The target was a thioredoxin family protein from Mycoplasma sp. Ms02, possibly a single domain of it.

Target sequence: MIKEANEINVDVELSTGRKVLVFYANWCGNCNMYKPVLEEYSAKSGVDVIRANIDTEKELVKQFEVQSIPATFIFENGRRVKNFLGYKPLSELETLNPVEACDICNLAIECYCKQC

Starting nanobody (VHH), numbered sequentially: QVQLQESGGGLVQAGGSLRLSCAASGSVSSIYRMGWYRQAPGKEREFVAGIISESYIDYADSVKGRFTISRDNAKNTVYLQMNSLKPEDTAVYYCAVERYPDGGPVNIFRPNYNYWGQGTQVTVSS

Here is the predicted structure of the unmutated complex.
Amino acid sequence: MIKEANEINVDVELSTGRKVLVFYANWCGNCNMYKPVLEEYSAKSGVDVIRANIDTEKELVKQFEVQSIPATFIFENGRRVKNFLGYKPLSELETLNPVEACDICNLAIECYCKQC
Amino acid sequence: QVQLQESGGGLVQAGGSLRLSCAASGSVSSIYRMGWYRQAPGKEREFVAGIISESYIDYADSVKGRFTISRDNAKNTVYLQMNSLKPEDTAVYYCAVERYPDGGPVNIFRPNYNYWGQGTQVTVSS
Repeated sequence: MIKEANEINVDVELSTGRKVLVFYANWCGNCNMYKPVLEEYSAKSGVDVIRANIDTEKELVKQFEVQSIPATFIFENGRRVKNFLGYKPLSELETLNPVEACDICNLAIECYCKQC
Repeated sequence: QVQLQESGGGLVQAGGSLRLSCAASGSVSSIYRMGWYRQAPGKEREFVAGIISESYIDYADSVKGRFTISRDNAKNTVYLQMNSLKPEDTAVYYCAVERYPDGGPVNIFRPNYNYWGQGTQVTVSS
């Protein structure tokens, strides 16, 4: 399910579980192509997707230091764990699991952590 | 793959107005930023105005309050309304657009114009 973010709801919407925040604009062609992919991802995974329109949510753009769109931020229990720019196909979204392996691998000399 | 055609230039007396137009054609589906630059004889090309949307517009300090940029997305056309023209505004005015490949991000604040028009002359007499 995709919801629209604003200053009032964003902290609550991102506070629990795995959440995906995406910055977009209606004039952004690549963002418009991304929307049905995000809808399918949310339906299949049960992960909530929250979108912020950069034309109306100027304070969120500033807070997240967004310079380019689409911009995606992944949260686990209120903590930002990953972010990336650009369109991702569904197959790549489905591989963006949290970094549980990185939590296990905390000795940088001897461990290689993937995708933190 | 994008072609740009400026129009609306000409000769005008100081204090007058002109409206420049620039129509984009070809592979226009990914155009997100449109803008205007100008170049006076013997000078480097300089930024005048840029637009992504009504919420993301930028102007050079020298033209703020006098020039207004706008766009018509149905026509893939950008406009520059130039009021209170000065002899210092005399230049060739260039239309520019920025597009990216499908799937890539677009930068909101740092322009990187990919396509340029051939320019239209604006001459402001005293």

All structures and binding effects here were computed, and none should be taken as an experimental finding.

The first round combined Tyr32Val in CDR1 with Ser55Ala in CDR2, and the predicted verdict was stabilizing for binding. Tyr32 had packed against the target's loop residue Trp27, which the smaller valine only grazed. Ala55 lacked the hydroxyl that had hydrogen-bonded to the backbone of target Asp55, but still packed on that residue and kept a backbone hydrogen bond to target Lys58. Thinner contacts did not explain the gain, and neither replacement could be credited alone. Both were carried forward.

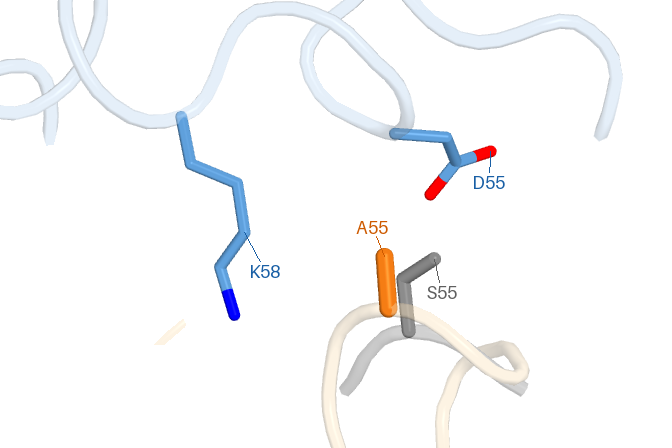
Ser55Ala beside target Asp55 and Lys58, with the old side chain gray, the new one orange and target residues blue. The close-ups each come from a single predicted structure, whose polar contacts are dashed; a bond that most other predictions lack is treated as absent in the text.

Round 2 tried Gly103Gln in CDR3, which seemed not to matter for predicted binding. The glycine backbone had hydrogen-bonded to Asn30, in a target helix, whereas glutamine only brushed it. That bond was apparently dispensable, and the best design so far kept its glycine.

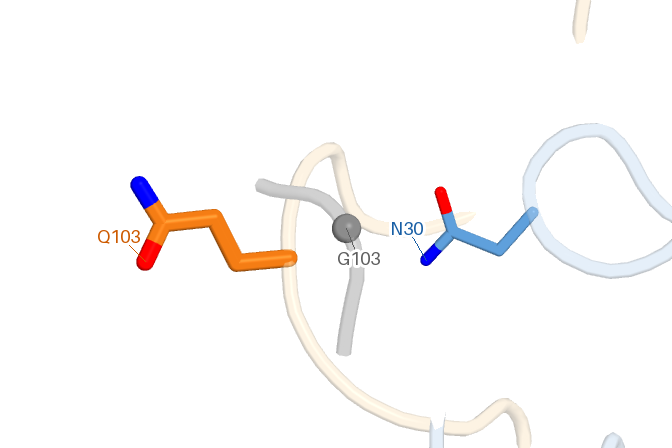
Gly103Gln with target Asn30.

Round 3 paired Tyr56Asn in CDR2 with Asn107Tyr in CDR3. Binding-wise, this variant was modelled as impaired. Tyr56 had packed on target Ile54 and hydrogen-bonded to its backbone, while the shorter asparagine merely skimmed target Trp27. Binder Ser53 and Ala55 also lost their hold on target Asp55 and Lys58.

CDR3 gained contacts, including Tyr107 packing on target Gln67, Ile108 packing on target Val66, and backbone hydrogen bonds to target Asn30 and Tyr87. These apparently could not make up for the loosened CDR2, and both replacements were dropped.

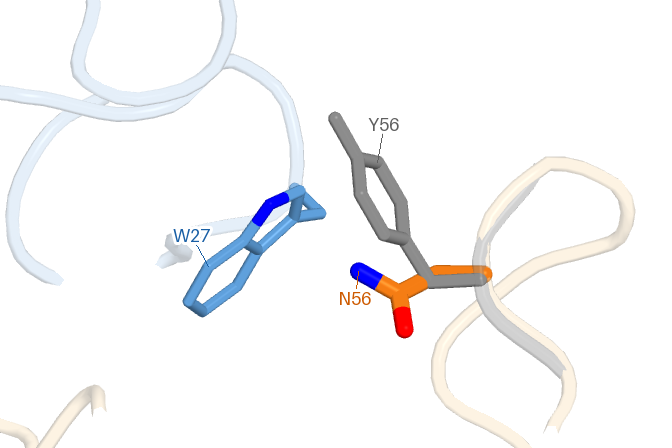
Tyr56Asn near target Trp27, with the old binder laid onto the new pose.

For Tyr56Leu with Val106Ser in round 4, the computed verdict was strongly destabilizing. No reliable bound arrangement emerged, so there were no new contacts to inspect. Leucine could not supply tyrosine's hydrogen bond to target Ile54. Val106, in CDR3, had packed on target Trp27 while pairing backbone to backbone with target Ile69, and a small polar serine would cover that aromatic ring poorly. Either loss could have been responsible, and the pair was discarded.

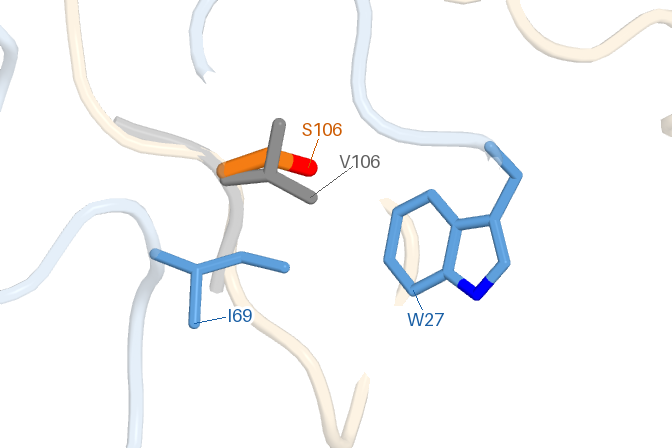
Val106Ser with target Trp27 and Ile69.

Round 5 brought Asn107Arg, which seemed to help binding in the prediction. Like asparagine, arginine made only glancing contact with the target's loop residues Gln67 and Ser68. The gains were next door, where binder Ile108 picked up packing on target Val66 and Ser68, and binder Phe109 on the helical Val61. Arginine may therefore have acted indirectly, letting its hydrophobic neighbours settle closer. It joined the best design so far.

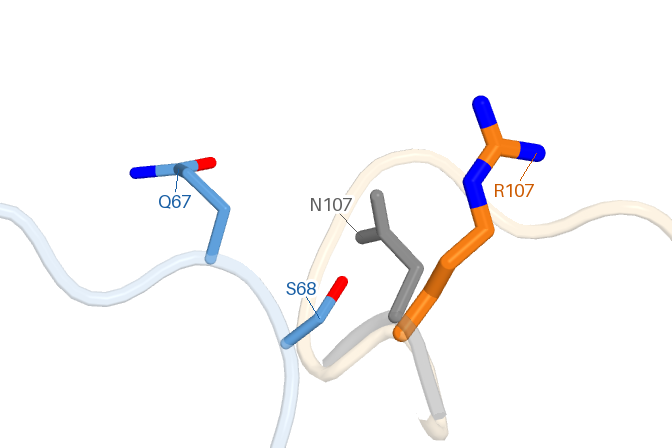
Asn107Arg beside target Gln67 and Ser68.

Round 6 made the CDR3 replacement Gly104Glu, and predicted binding was impaired. Glycine had hardly reached target Asn30, and the glutamate backbone now hydrogen-bonded to it, but binder Phe109 came off target Val61. In this setting, the added polar contact may have been worth less than the lost packing. Gly104 stayed.

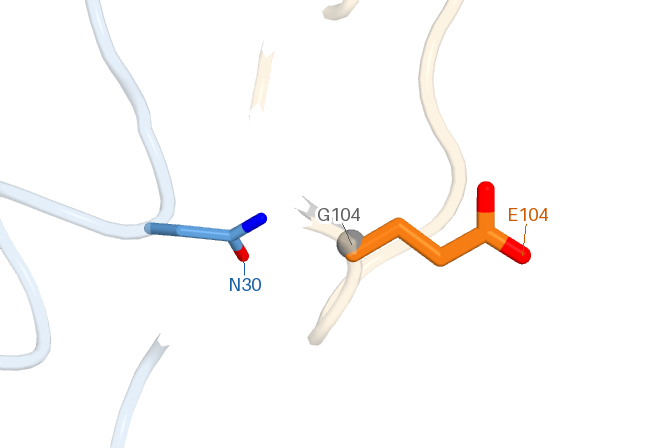
Gly104Glu with target Asn30.

Round 7 combined Val32Ile and Val106Thr, for a predicted verdict of severely destabilizing. Both valines had rested on target Trp27, and the variant could not be placed on the target with any certainty. Threonine has nearly the shape of valine but trades a methyl for a hydroxyl, which is costly to bury without a partner. That echoed the serine tried at 106, although crowding by the larger Ile32 was also possible. Neither was kept.

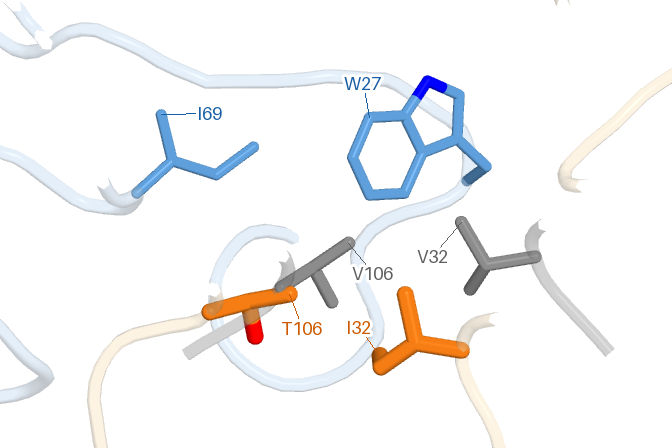
Val106Thr and Val32Ile with target Trp27 and Ile69.

Pro105Phe, the CDR3 replacement in round 8, seemed to hurt modelled binding badly. Proline had packed on Leu85, in a target strand, and with phenylalanine no trustworthy complex was obtained. Since both are nonpolar, hydrophobicity alone was evidently not enough. Proline's compact ring probably fitted the space while restraining the backbone just ahead of Val106, and it was retained.

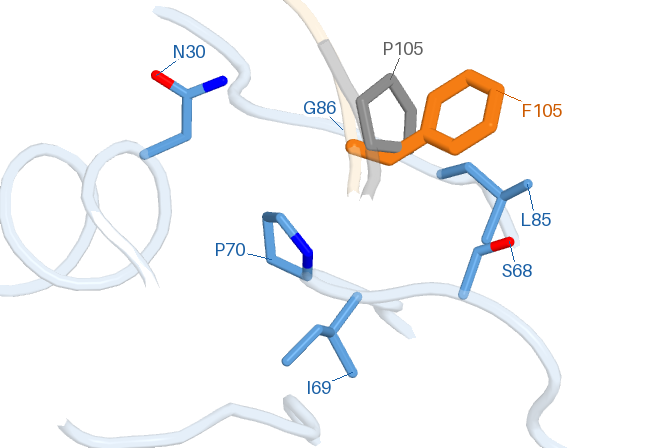
Pro105Phe among target Asn30, Ser68, Ile69, Pro70, Leu85 and Gly86.

Round 9 tested Tyr100Val, also in CDR3. Binding-wise, the variant was predicted to be impaired. Tyrosine had made no consistent target contact, and valine only brushed target Asn30. Farther along, binder Pro105 gained packing on target Gly86 while Phe109 lost target Val61. This suggested a small shift of the loop that was unfavorable in this design, so the replacement was left out.

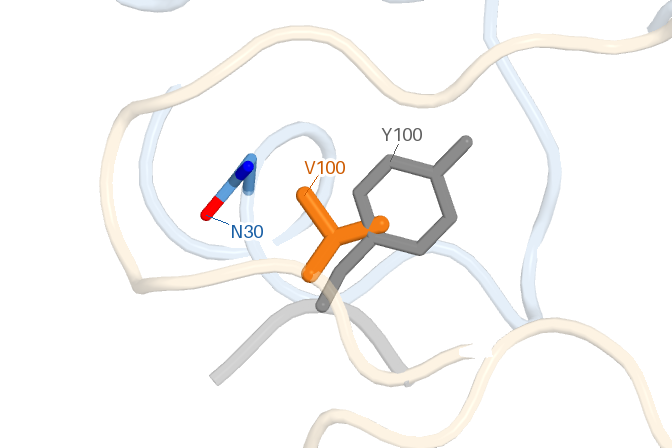
Tyr100Val near target Asn30.

For Gly103His in round 10, the computed verdict was destabilizing. Histidine preserved the backbone hydrogen bond to target Asn30 and added packing on Met33 in the target's helix, while binder Pro105 gained target Gly86. These added contacts did not account for the decline, and the best design so far was unchanged.

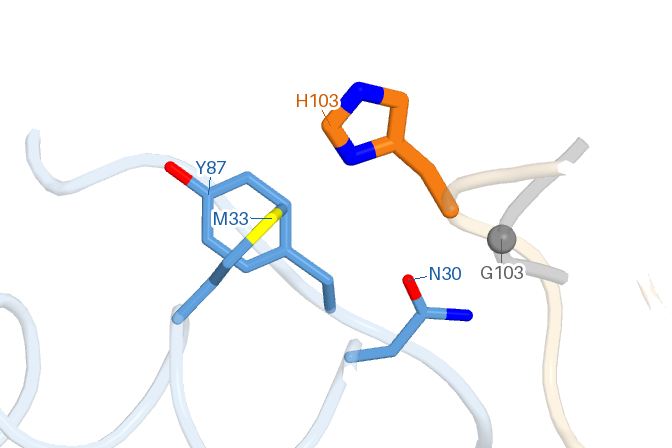
Gly103His with target Asn30, Met33 and Tyr87.

Round 11 put Ile52Leu in CDR2 together with Gly104Glu, and the pair seemed to help predicted binding. Leucine packed on target Trp27 as isoleucine had, and neighbouring binder Ser53 now packed there too. Glu104 again made a backbone hydrogen bond to target Asn30.

Gly104Glu alone had been unfavorable on this same parent, so Leu52 made the difference, at least alongside glutamate. Moving the side-chain branch one carbon outward may have let CDR2 fit more closely around the tryptophan. Both replacements were carried forward.

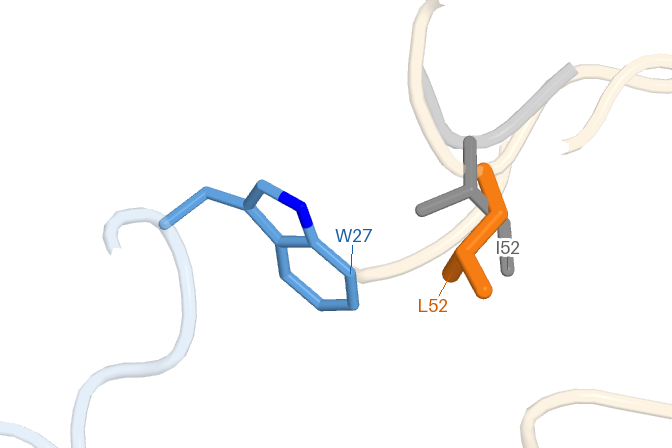
Ile52Leu against target Trp27.

Round 12 tried Tyr56Asn by itself, and modelled binding was severely impaired. Tyrosine had packed on target Ile54 and Lys58 and hydrogen-bonded to the Ile54 backbone, whereas the asparagine variant had no dependable docking position. This isolated the cost of a replacement previously seen only in a pair. Asparagine can form hydrogen bonds, but presumably lacked the reach and broad packing surface of the phenol ring. Tyr56 stayed.

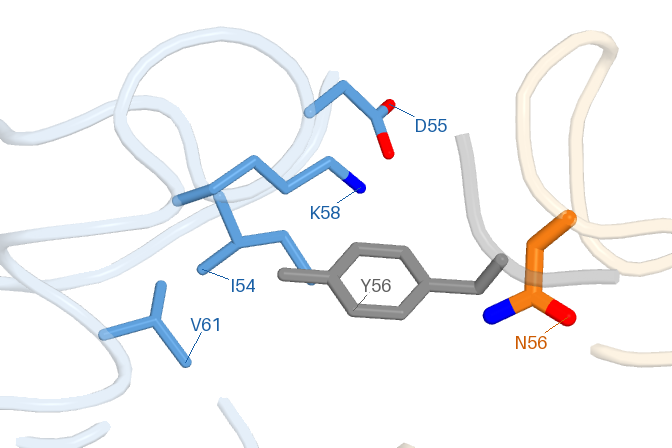
Tyr56Asn with target Ile54, Asp55, Lys58 and Val61.

Round 13 returned to Gly103His, now alongside Leu52 and Glu104, and the predicted verdict was stabilizing. Histidine kept glycine's backbone hydrogen bond to target Asn30. Binder Asp102 gained its own backbone bond to that residue, and Pro105 gained packing on target Gly86.

The Gly86 contact had also appeared in round 10, so the Asp102 bond was the more distinctive feature. The reversal suggested that histidine's effect depended on how the surrounding sequence positioned the loop. His103 entered the best design so far.

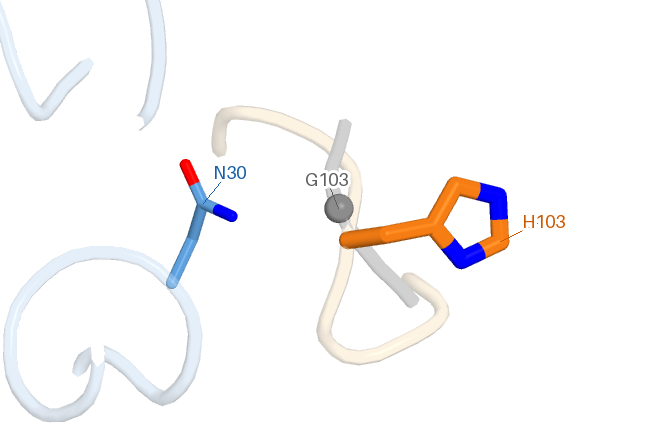
Gly103His beside target Asn30.

Round 14 combined Ala55Pro with Glu104Asn, which seemed to hurt computed binding a great deal. Locally, little looked amiss. Pro55 kept alanine's contacts with target Asp55 and Lys58, and Asn104 made a backbone hydrogen bond to target Asn30, which glutamate had by then only grazed. However, binder Pro105 lost target Leu85 and Gly86, and Ile108 lost target Ser68. A stiffer CDR2 or an altered CDR3 might have unseated that packing, but the two could not be separated, and both replacements were dropped.

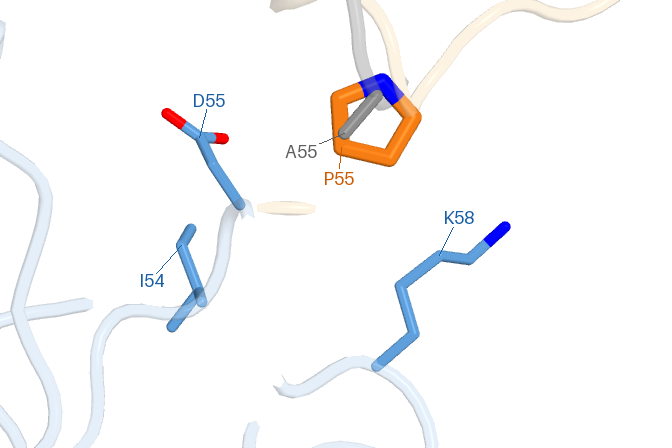
Ala55Pro with target Ile54, Asp55 and Lys58.

In round 15, the Val106Pro and Arg107Tyr variant was predicted to be heavily impaired for binding. It yielded no credible bound model. Arg107 had been only lightly in touch with target Gln67 and Ser68, while Val106 had packed on target Trp27 and paired with the Ile69 backbone. Proline has no amide hydrogen and restricts backbone geometry, so it could have disrupted that pairing, though a cost from tyrosine could not be excluded. The pair was set aside.

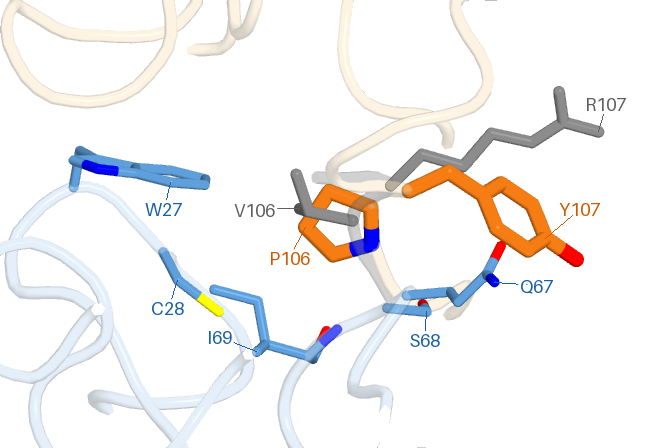
Val106Pro and Arg107Tyr with target Trp27, Cys28, Gln67, Ser68 and Ile69.

Round 16 revisited Tyr100Val, and the modelled verdict was stabilizing. Neither side chain held a lasting contact with the target, so the contacts offered no explanation. Since round 9 the binder had acquired Leu52, His103 and Glu104, and valine may have suited the shape of this revised CDR3 better. Val100 was carried forward.

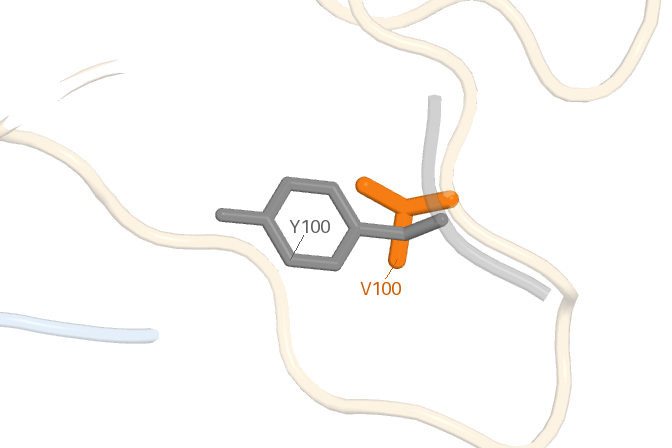
Tyr100Val, with no target residue close enough to be drawn.

Arg107Asn with Ile108Val, in round 17, seemed to make little difference to predicted binding. Asparagine hydrogen-bonded to target Ser68, which arginine had only skimmed. The shorter Val108 lost target Val66 but still packed on Ile54, Gln67, Ser68 and Ile69, and kept its backbone pairing with Gln67. The gain and loss may have cancelled, and the best design so far retained Arg107 and Ile108.

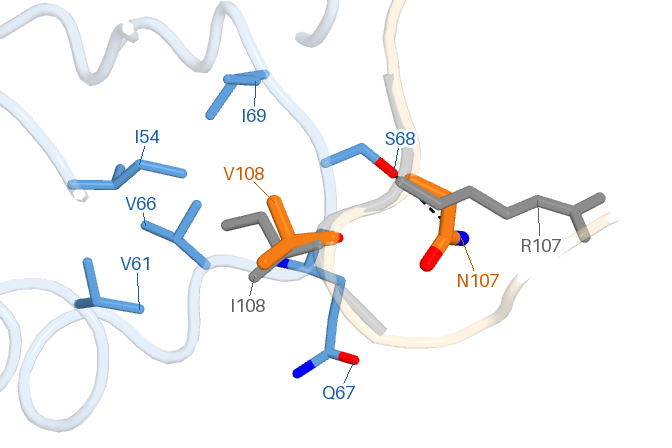
Ile108Val and Arg107Asn with target Ile54, Val61, Val66, Gln67, Ser68 and Ile69.

Round 18 tried His103Ser, and binding-wise the variant was computed to be essentially unchanged. Histidine now only brushed target Asn30 and Met33, while serine made a backbone hydrogen bond to Asn30. The imidazole ring therefore did not appear essential, but serine offered no clear advantage and was not adopted.

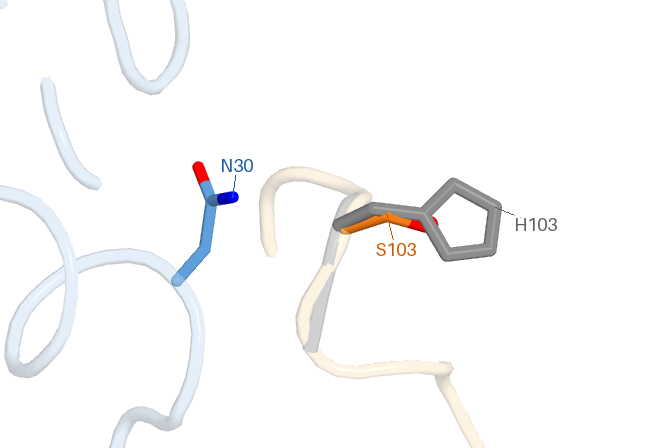
His103Ser with target Asn30.

The best design overall was the one from round 16, carrying Tyr32Val, Ile52Leu, Ser55Ala, Tyr100Val, Gly103His, Gly104Glu and Asn107Arg. It was predicted to bind far better than the starting nanobody, with a confidently modelled interface.

Final sequence: QVQLQESGGGLVQAGGSLRLSCAASGSVSSIVRMGWYRQAPGKEREFVAGILSEAYIDYADSVKGRFTISRDNAKNTVYLQMNSLKPEDTAVYYCAVERVPDHEPVRIFRPNYNYWGQGTQVTVSS

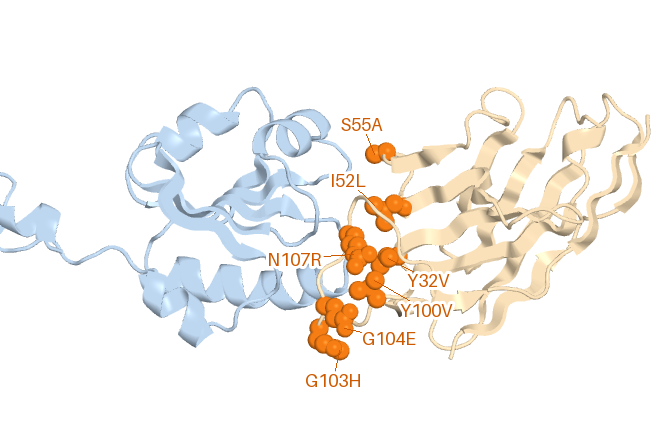
The whole final complex, with the target pale blue, the binder pale orange and side chains that differ from the start as orange spheres.

For this target, the predictions favored aliphatic side chains around its Trp27, supplied by binder Val32, Leu52 and Val106. In CDR2 they favored Tyr56, whose ring and hydroxyl engaged target Ile54, with Ser53 hydrogen-bonding to target Asp55 and a small Ala55 alongside. In CDR3 they favored a compact Pro105 on target Leu85, and Val106 and Ile108 pairing with the backbones of target Ile69 and Gln67. Position 108 suited a branched nonpolar residue, with valine tolerated alongside Asn107, while Phe109 added packing on target Gln67. Binder Asp102 held target Asn30 through its backbone.

The clearest things to avoid, by prediction, were asparagine at binder position 56 and a bulky aromatic at 105. Serine, threonine or proline at 106 and proline at 55 also looked risky, although each was tried only with a second replacement. Arginine at 107 was favored despite little direct contact. The preferences at 100, 103 and 104 appeared to depend on the rest of the binder, and an extra contact with target Asn30 or Met33 was not by itself a sign of better predicted binding.